Mutating an antibody Fv against an acidobacterial carrier domain

A proline flanked by two leucines on one side and a glutamate on the other is the landmark of this site, a greasy patch ringed by acidic side chains. It belongs to a carrier domain-containing protein from unclassified Acidobacteriota. All structures and changes in binding described here were predicted, not measured.

Target: MSGADGIDARILAFVLERFPFARQRRVAREDSLLESGIVDSLGVLELVEFLERTFGVSVTEEDLLPENFDSIRRMAEMVDRKVAGRQPAGDV

Starting Fv: VH: EVQLQQSGAELVRPGASVKLSCTTSGFTAKYIFFHWVKQRPEQGLEWIGRLFTKKGKAKYDPKFQGKATITVDTSSNTAYLHLSSLTSEDTAVYYCDGRILIIGIYYWGPGTSVTVSS VL: DIVMTQSPSSLTVTTGEKVTMTCKSSQSLDADDNIFYLLTWYQQKPGQSPKLLIYWASFRASGVPDRFTGSGSGTDFTLSISGVQAEDLAVYYCQNNGPSSGTFGAGTKLELK

Predicted complex (target, then binder):
Amino acid sequence: MSGADGIDARILAFVLERFPFARQRRVAREDSLLESGIVDSLGVLELVEFLERTFGVSVTEEDLLPENFDSIRRMAEMVDRKVAGRQPAGDV
Amino acid sequence: EVQLQQSGAELVRPGASVKLSCTTSGFTAKYIFFHWVKQRPEQGLEWIGRLFTKKGKAKYDPKFQGKATITVDTSSNTAYLHLSSLTSEDTAVYYCDGRILIIGIYYWGPGTSVTVSS
Amino acid sequence: DIVMTQSPSSLTVTTGEKVTMTCKSSQSLDADDNIFYLLTWYQQKPGQSPKLLIYWASFRASGVPDRFTGSGSGTDFTLSISGVQAEDLAVYYCQNNGPSSGTFGAGTKLELK
């Protein structure tokens, strides 16, 4: 819980800081970021760089699907899997 | 401000090889899928294959296995298409397109004309 | 091996009309959550490179006018242009943008009467 909450909280903070519509809409963990238009494709690149830098994970070709970046929950789940999994961190 | 530049036109003989280049400017190549696309005169688009610059092997349409090789040099932000054993069927314009992630941002190069003539 | 079938092969229209063209894939193009379909539409004017119009079946690319609308799901996809303008005269291609394929349809040519 607190580990997962820490990941969620850090992603949320970045999203609210970087994307004005996210703050304006007061987005929550489950809210759509891509379908809603709050984050565009360039914004996804910023999210990828943030996730890799902040959590020491590697976002791979297989992770680059729109559903993985459409909510804070989905991004947190992807980060959780990579932190817990056997994939090398720093695969950048 | 992102731009792709492609190498100049090629006039080559049957049996030769050619290496085409596609260079990005305005961003790093770290998260780009480079796609190569063939278009013969007055015909449609044919997908050759792609390569993800960060990790992975190139993937090819079966028709281009053994004909085409895609590589990337991230230090120069350049993707390459190598075509071997050229025939008249290889006469076409070859487009490179750069995709940031597998989603929504696509930049097409201006195309490189390859003419295979005896 | 995914086959992409576009219809019709050509359309002749008057400016201001609405046009609709279709693209059918031999296999479903679903992403995992059925919201994002890996189908892309391109516009290619004579002598030019293709230009991205629609990604994920229904999302307009930056700078694409609202008159272009993509729709569809599974295997059946549609591109509509409401109020066709002279600058819309082009060949339109769909592409399977899935992880292991990149097959294009044969294109639909849009011409002005």

Numbering runs sequentially along each chain, not by an antibody scheme. Binder residues are marked heavy-chain or light-chain, and the rest are the target's. At the start, CDR-H3 lay across V44, L45, V48, L64 and P66, CDR-H1 and CDR-H2 faced E52 and E61, and CDR-L1 sat by E67. Each variant was compared with its parent, the best design up to that point.

The first mutation was heavy-chain L101→I in CDR-H3, where the leucine rested against V44, V48 and L64. The variant was predicted to perform on par with the parent, which was kept. The isoleucine found no steady contact, so the contacts do not explain the tie.

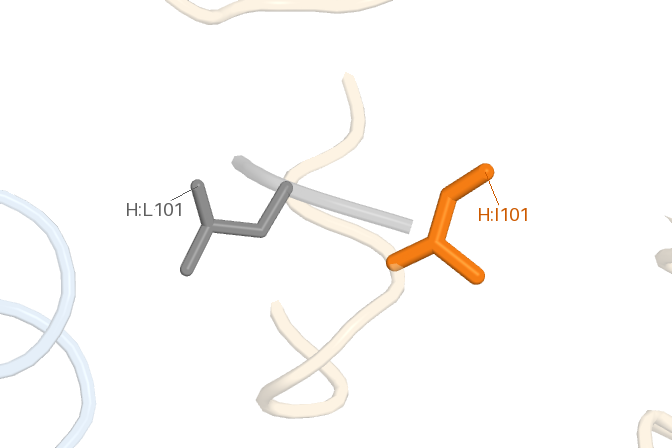
Heavy-chain L101→I, with the old binder laid onto the new pose, the old side chain gray and the new one orange; target residues, blue in close-ups, are too distant to be drawn here. Each close-up shows one of several predicted models, with close polar atoms joined by dashes; the text counts only contacts that most of the models share.

Light-chain I35→K replaced a CDR-L1 isoleucine that only grazed E35. This variant's modelled binding outperformed the parent's, and it was carried forward. The lysine lay against E35 and formed a salt bridge with it, while light-chain D32 gained one with R74. A positive charge probably suited this acidic edge better than a hydrocarbon did.

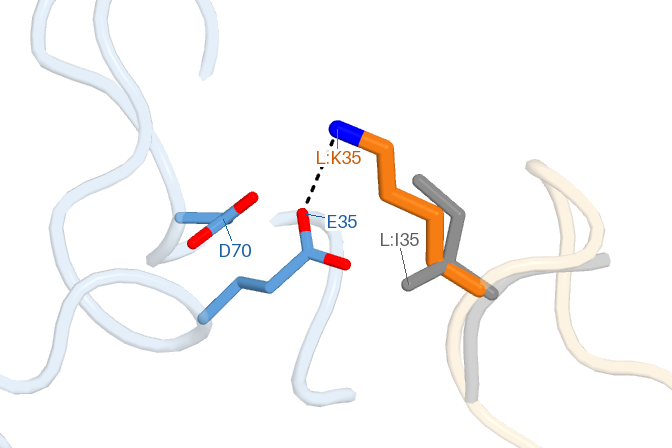
Light-chain I35→K with target E35 and D70.

Heavy-chain K57→S and light-chain A31→L came together. The CDR-H2 lysine had no steady partner, and the CDR-L1 alanine just brushed E67. The predicted affinity of the pair exceeded the parent's, so both were retained. The serine hydrogen-bonded to E61 and the leucine covered L65, P66 and E67, although the new bridge to R74 disappeared. Either the polar bond or the extra buried surface could have helped, and this variant could not separate them.

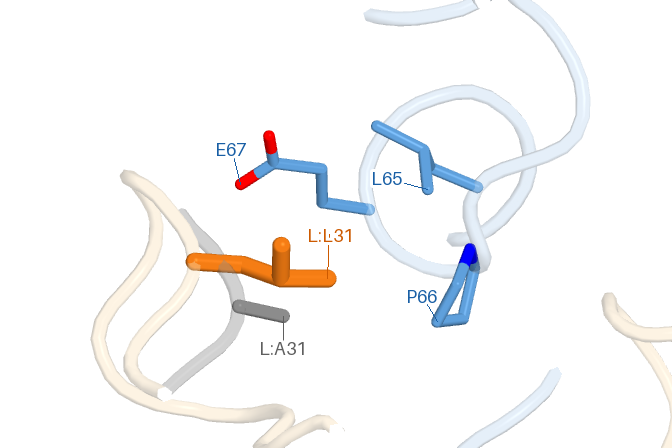
Light-chain A31→L with target L65, P66 and E67.

Light-chain D32→N altered an aspartate that made a backbone hydrogen bond with E67 while holding a like charge close to it. In the model, the mutation left the Fv no more or less sticky, and it was not adopted. Asparagine kept the backbone bond and added another hydrogen bond to E67. Removing the repulsion looked attractive, but it may have cost little to begin with.

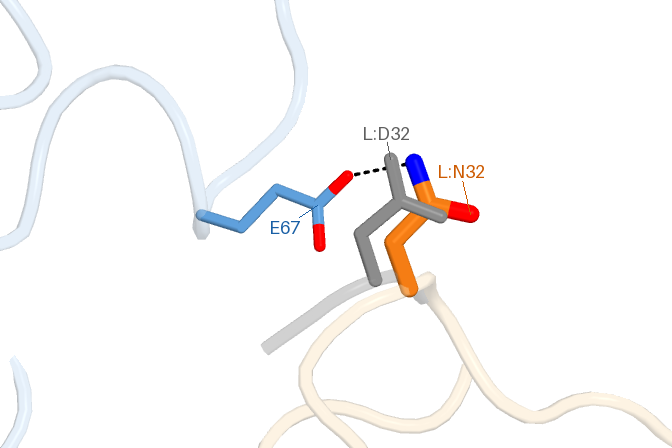
Light-chain D32→N with target E67.

Light-chain D32→N was then paired with heavy-chain I100→V, which shortened a CDR-H3 residue lying on L45. Against the target, the double variant was computed to do about as well as the parent, and neither mutation stayed. Valine touched both S41 and L45, and the asparagine bonded to E67 as before. The smaller branched side chain seemed an adequate substitute.

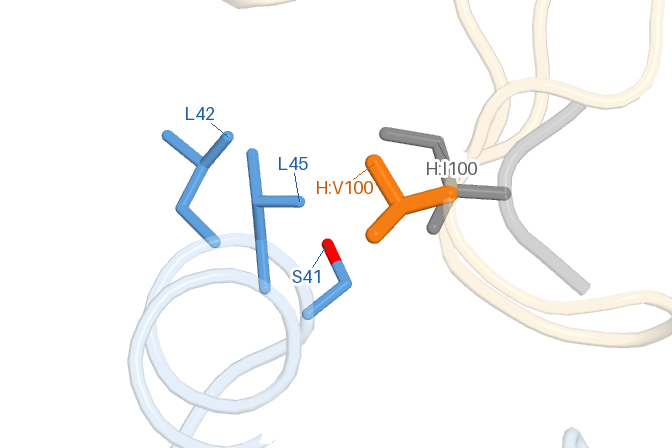
Heavy-chain I100→V with target S41, L42 and L45.

Light-chain L31→V shortened the leucine spanning L65, P66 and E67. The variant's predicted binding fell short of the parent's, so leucine remained. Valine scarcely reached P66 and E67, and light-chain D32 and D33 lost their backbone hydrogen bonds to E67. The leucine's reach apparently helped seat the loop, suggesting that it had contributed to the earlier paired gain.

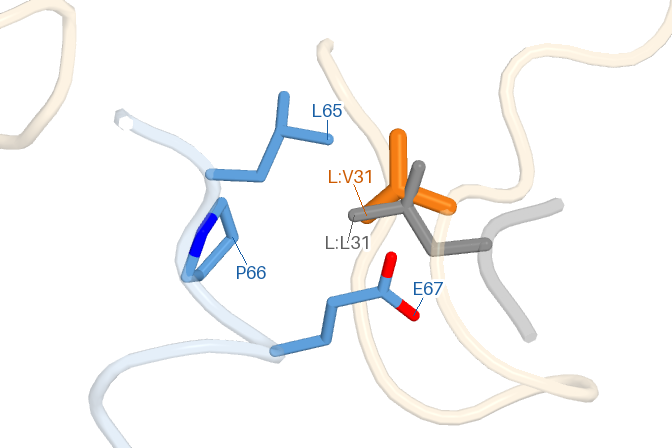
Light-chain L31→V with target L65, P66 and E67.

Light-chain F36→I removed a CDR-L1 ring that lay over P66, E67 and D70. The computed affinity trailed the parent's by a wide margin, and the mutation was dropped. Isoleucine touched only E67. The loop's backbone bonds to E67 vanished, as did a salt bridge that light-chain K35 had by then formed with D70. Aromatic faces pack well on proline, and this one probably steadied its neighbors too.

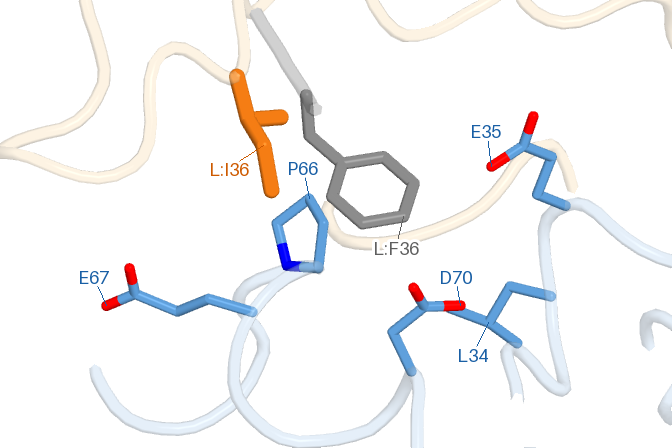
Light-chain F36→I with target L34, E35, P66, E67 and D70.

Light-chain D32→S returned to the aspartate whose backbone bonded to E67. It was predicted to make the Fv neither stickier nor less sticky, and the parent stood. Like asparagine, serine preserved that bond and added another to E67. The backbone seemed to matter more here than the choice of small polar side chain.

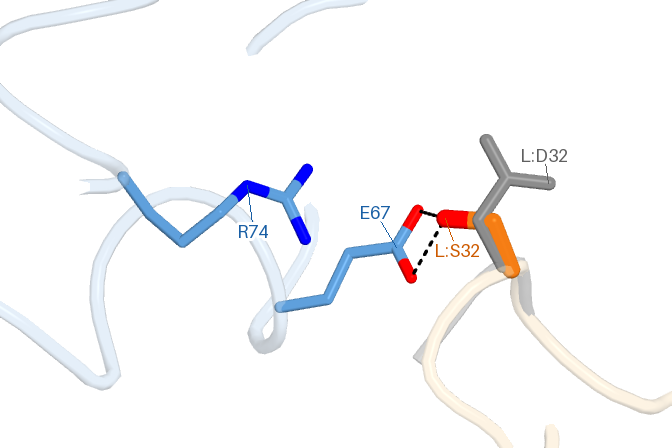
Light-chain D32→S with target E67 and R74.

Heavy-chain F33→Y added a hydroxyl to a CDR-H1 ring nestled against E61 and L64. The variant performed worse than the parent in the prediction and was set aside. Tyrosine kept those contacts, but heavy-chain S57 lost its bond to E61 and heavy-chain F52 came away from T60. The hydroxyl may have been hard to accommodate without disturbing the surrounding packing.

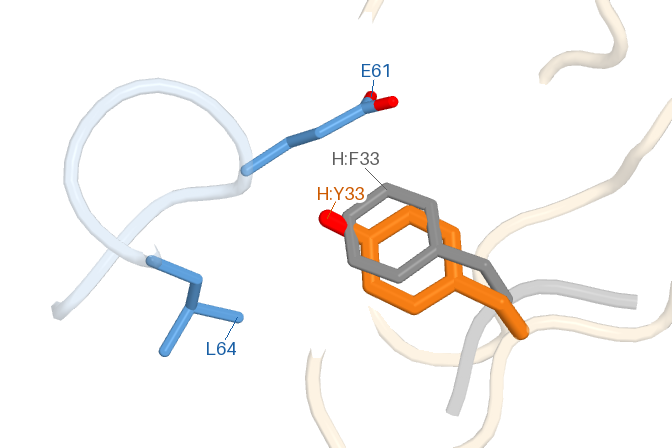
Heavy-chain F33→Y with target E61 and L64.

Heavy-chain I102→A trimmed a CDR-H3 side chain that only skimmed L64 and L65. The variant's modelled binding beat the parent's, making it the new parent. The alanine's backbone hydrogen-bonded to that of L64, although heavy-chain R50 lost its salt bridge with E61. Shedding poorly used bulk may have let the main chains settle together, but the same bond had appeared in the valine and asparagine double variant without a gain, so it was probably not the whole explanation.

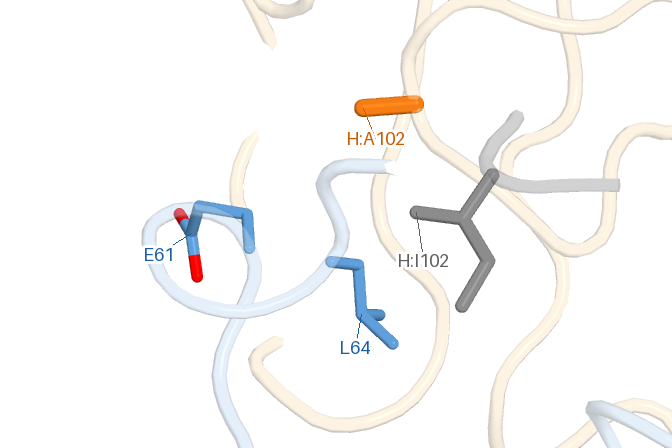
Heavy-chain I102→A, with the old binder laid onto the new pose, beside target E61 and L64.

Heavy-chain L101→I was tried on this background, where the leucine touched V44 and L64. Its predicted affinity roughly equaled the parent's, and leucine stayed. Isoleucine held on to L64 alone, so the V44 contact seemed to count for little in this pose.

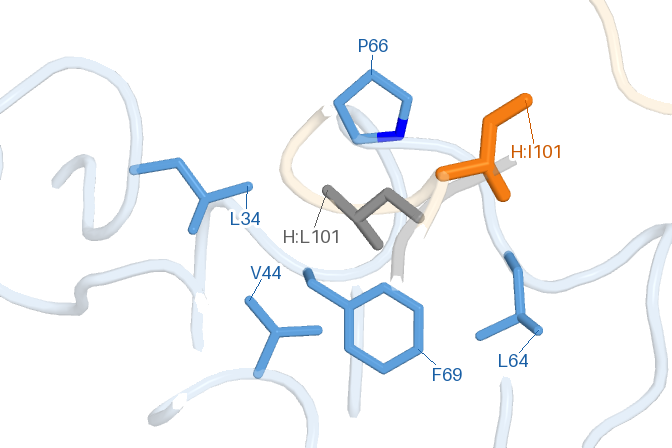
Heavy-chain L101→I with target L34, V44, L64, P66 and F69.

Heavy-chain L101→F put a ring into the same spot against V44 and L64. The Fv came out about as sticky as before in the model, and the parent was unchanged. Phenylalanine kept both contacts and reached F69. The hollow apparently had room for a larger hydrophobic group without rewarding it.

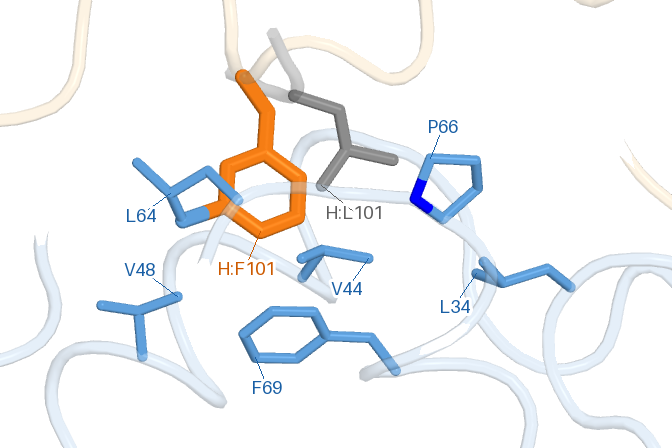
Heavy-chain L101→F with target L34, V44, V48, L64, P66 and F69.

Heavy-chain F52→R exchanged a CDR-H2 ring resting on T60, E61 and L64 for a positive charge. The variant was predicted to perform far worse than the parent and was discarded. Arginine hydrogen-bonded to the V59 backbone but gave up the ring's packing, and heavy-chain K54 lost its links to E52, S58 and V59. The arginine probably displaced that lysine, and a restored bridge from heavy-chain R50 to E61 did not compensate.

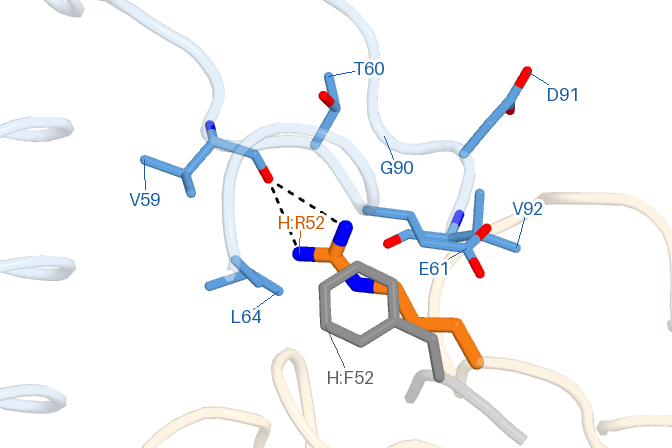
Heavy-chain F52→R with target V59, T60, E61, L64, G90, D91 and V92.

Heavy-chain K55→S shortened a CDR-H2 lysine that leaned on T60. Computed binding surpassed the parent's, and the serine was carried forward. It hydrogen-bonded to E61, while heavy-chain I103 gained contact with S41. A short hydroxyl placed at the carboxylate was likely worth more than a long, flexible lysine with no salt bridge.

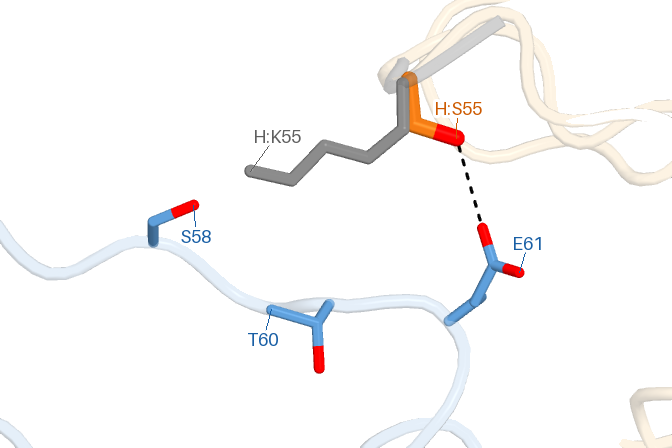
Heavy-chain K55→S with target S58, T60 and E61.

Heavy-chain L101→I came up again, with the leucine now fitted among V44, L64, L65, P66 and F69. The predicted affinity lagged behind the parent's, so leucine was kept. Isoleucine made only glancing contact with L64 and P66. Its branch near the backbone seemed to limit its reach on every background, which may have become costly only once leucine filled the hollow this well.

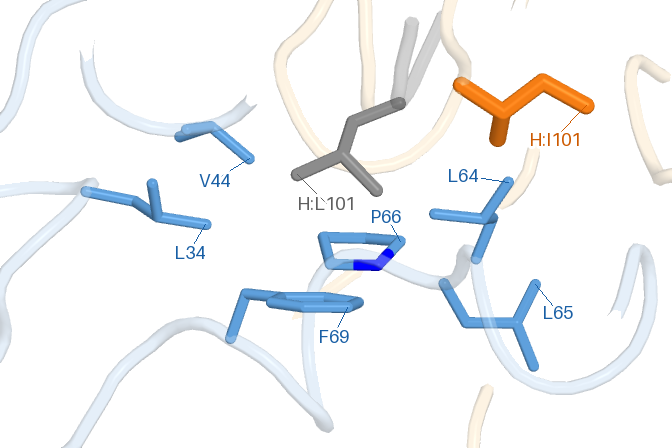
Heavy-chain L101→I with target L34, V44, L64, L65, P66 and F69.

Heavy-chain Y31→F took the hydroxyl off a CDR-H1 tyrosine that lay along V48, E49 and E52 and hydrogen-bonded to E52. This made the Fv much less sticky in the model, and it was rejected. Phenylalanine sat on L45 and V48, losing both glutamates. The hydroxyl probably anchored the ring at the polar end of this helix.

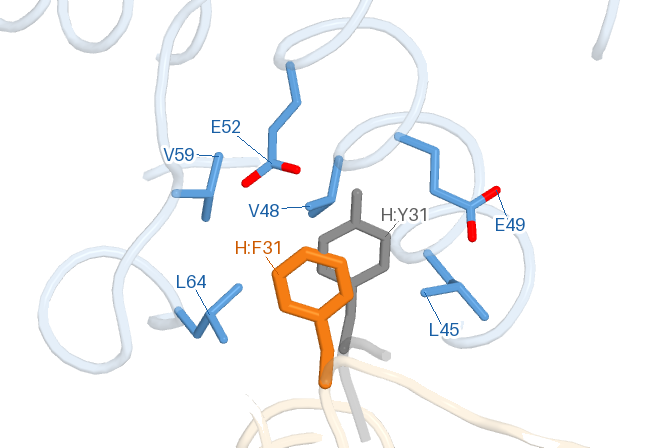
Heavy-chain Y31→F with target L45, V48, E49, E52, V59 and L64.

Heavy-chain F33→Y was repeated on the current parent, whose phenylalanine still contacted E61 and L64. The variant was predicted to fare far worse, and phenylalanine stayed. This time tyrosine lost L64 and touched only E61. Both attempts suggested that a hydroxyl fitted poorly here, despite the nearby glutamate.

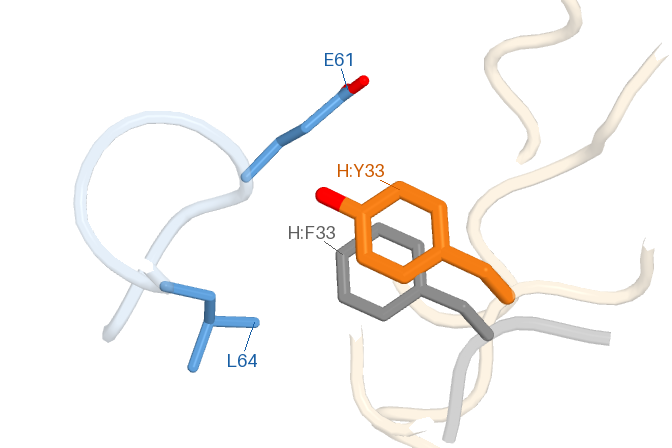
Heavy-chain F33→Y with target E61 and L64.

The best design overall carried heavy-chain K55→S, K57→S and I102→A with light-chain A31→L and I35→K. It was predicted to bind far better than the starting Fv, with a confidently modelled interface.

Final Fv: VH: EVQLQQSGAELVRPGASVKLSCTTSGFTAKYIFFHWVKQRPEQGLEWIGRLFTKSGSAKYDPKFQGKATITVDTSSNTAYLHLSSLTSEDTAVYYCDGRILAIGIYYWGPGTSVTVSS VL: DIVMTQSPSSLTVTTGEKVTMTCKSSQSLDLDDNKFYLLTWYQQKPGQSPKLLIYWASFRASGVPDRFTGSGSGTDFTLSISGVQAEDLAVYYCQNNGPSSGTFGAGTKLELK

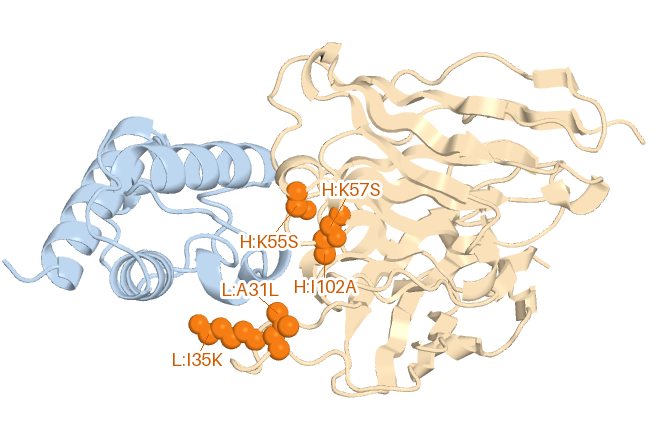
The final complex, with the target pale blue, the binder pale orange and side chains that differ from the start shown as orange spheres.

For this target, the predictions favored hydrophobic cover over L64 and P66: phenylalanines at heavy-chain 33 and 52 and light-chain 36, and leucines at light-chain 31 and heavy-chain 101, the latter also tolerating phenylalanine on the background tested. A small side chain suited heavy-chain 102. Around the acidic rim, they favored tyrosine at heavy-chain 31 for E52, serine at heavy-chain 55 for E61 (and, less certainly, at 57), and lysine at light-chain 35 near E35 and D70. Heavy-chain K54 also held E52, though it was never mutated, while light-chain 32 accepted aspartate, asparagine or serine alike. The predictions argued against swapping the packing leucines or light-chain F36 for β-branched residues, adding a hydroxyl at heavy-chain 33 or removing the one at heavy-chain 31, and trading the ring at heavy-chain 52 for arginine just because the target is acidic.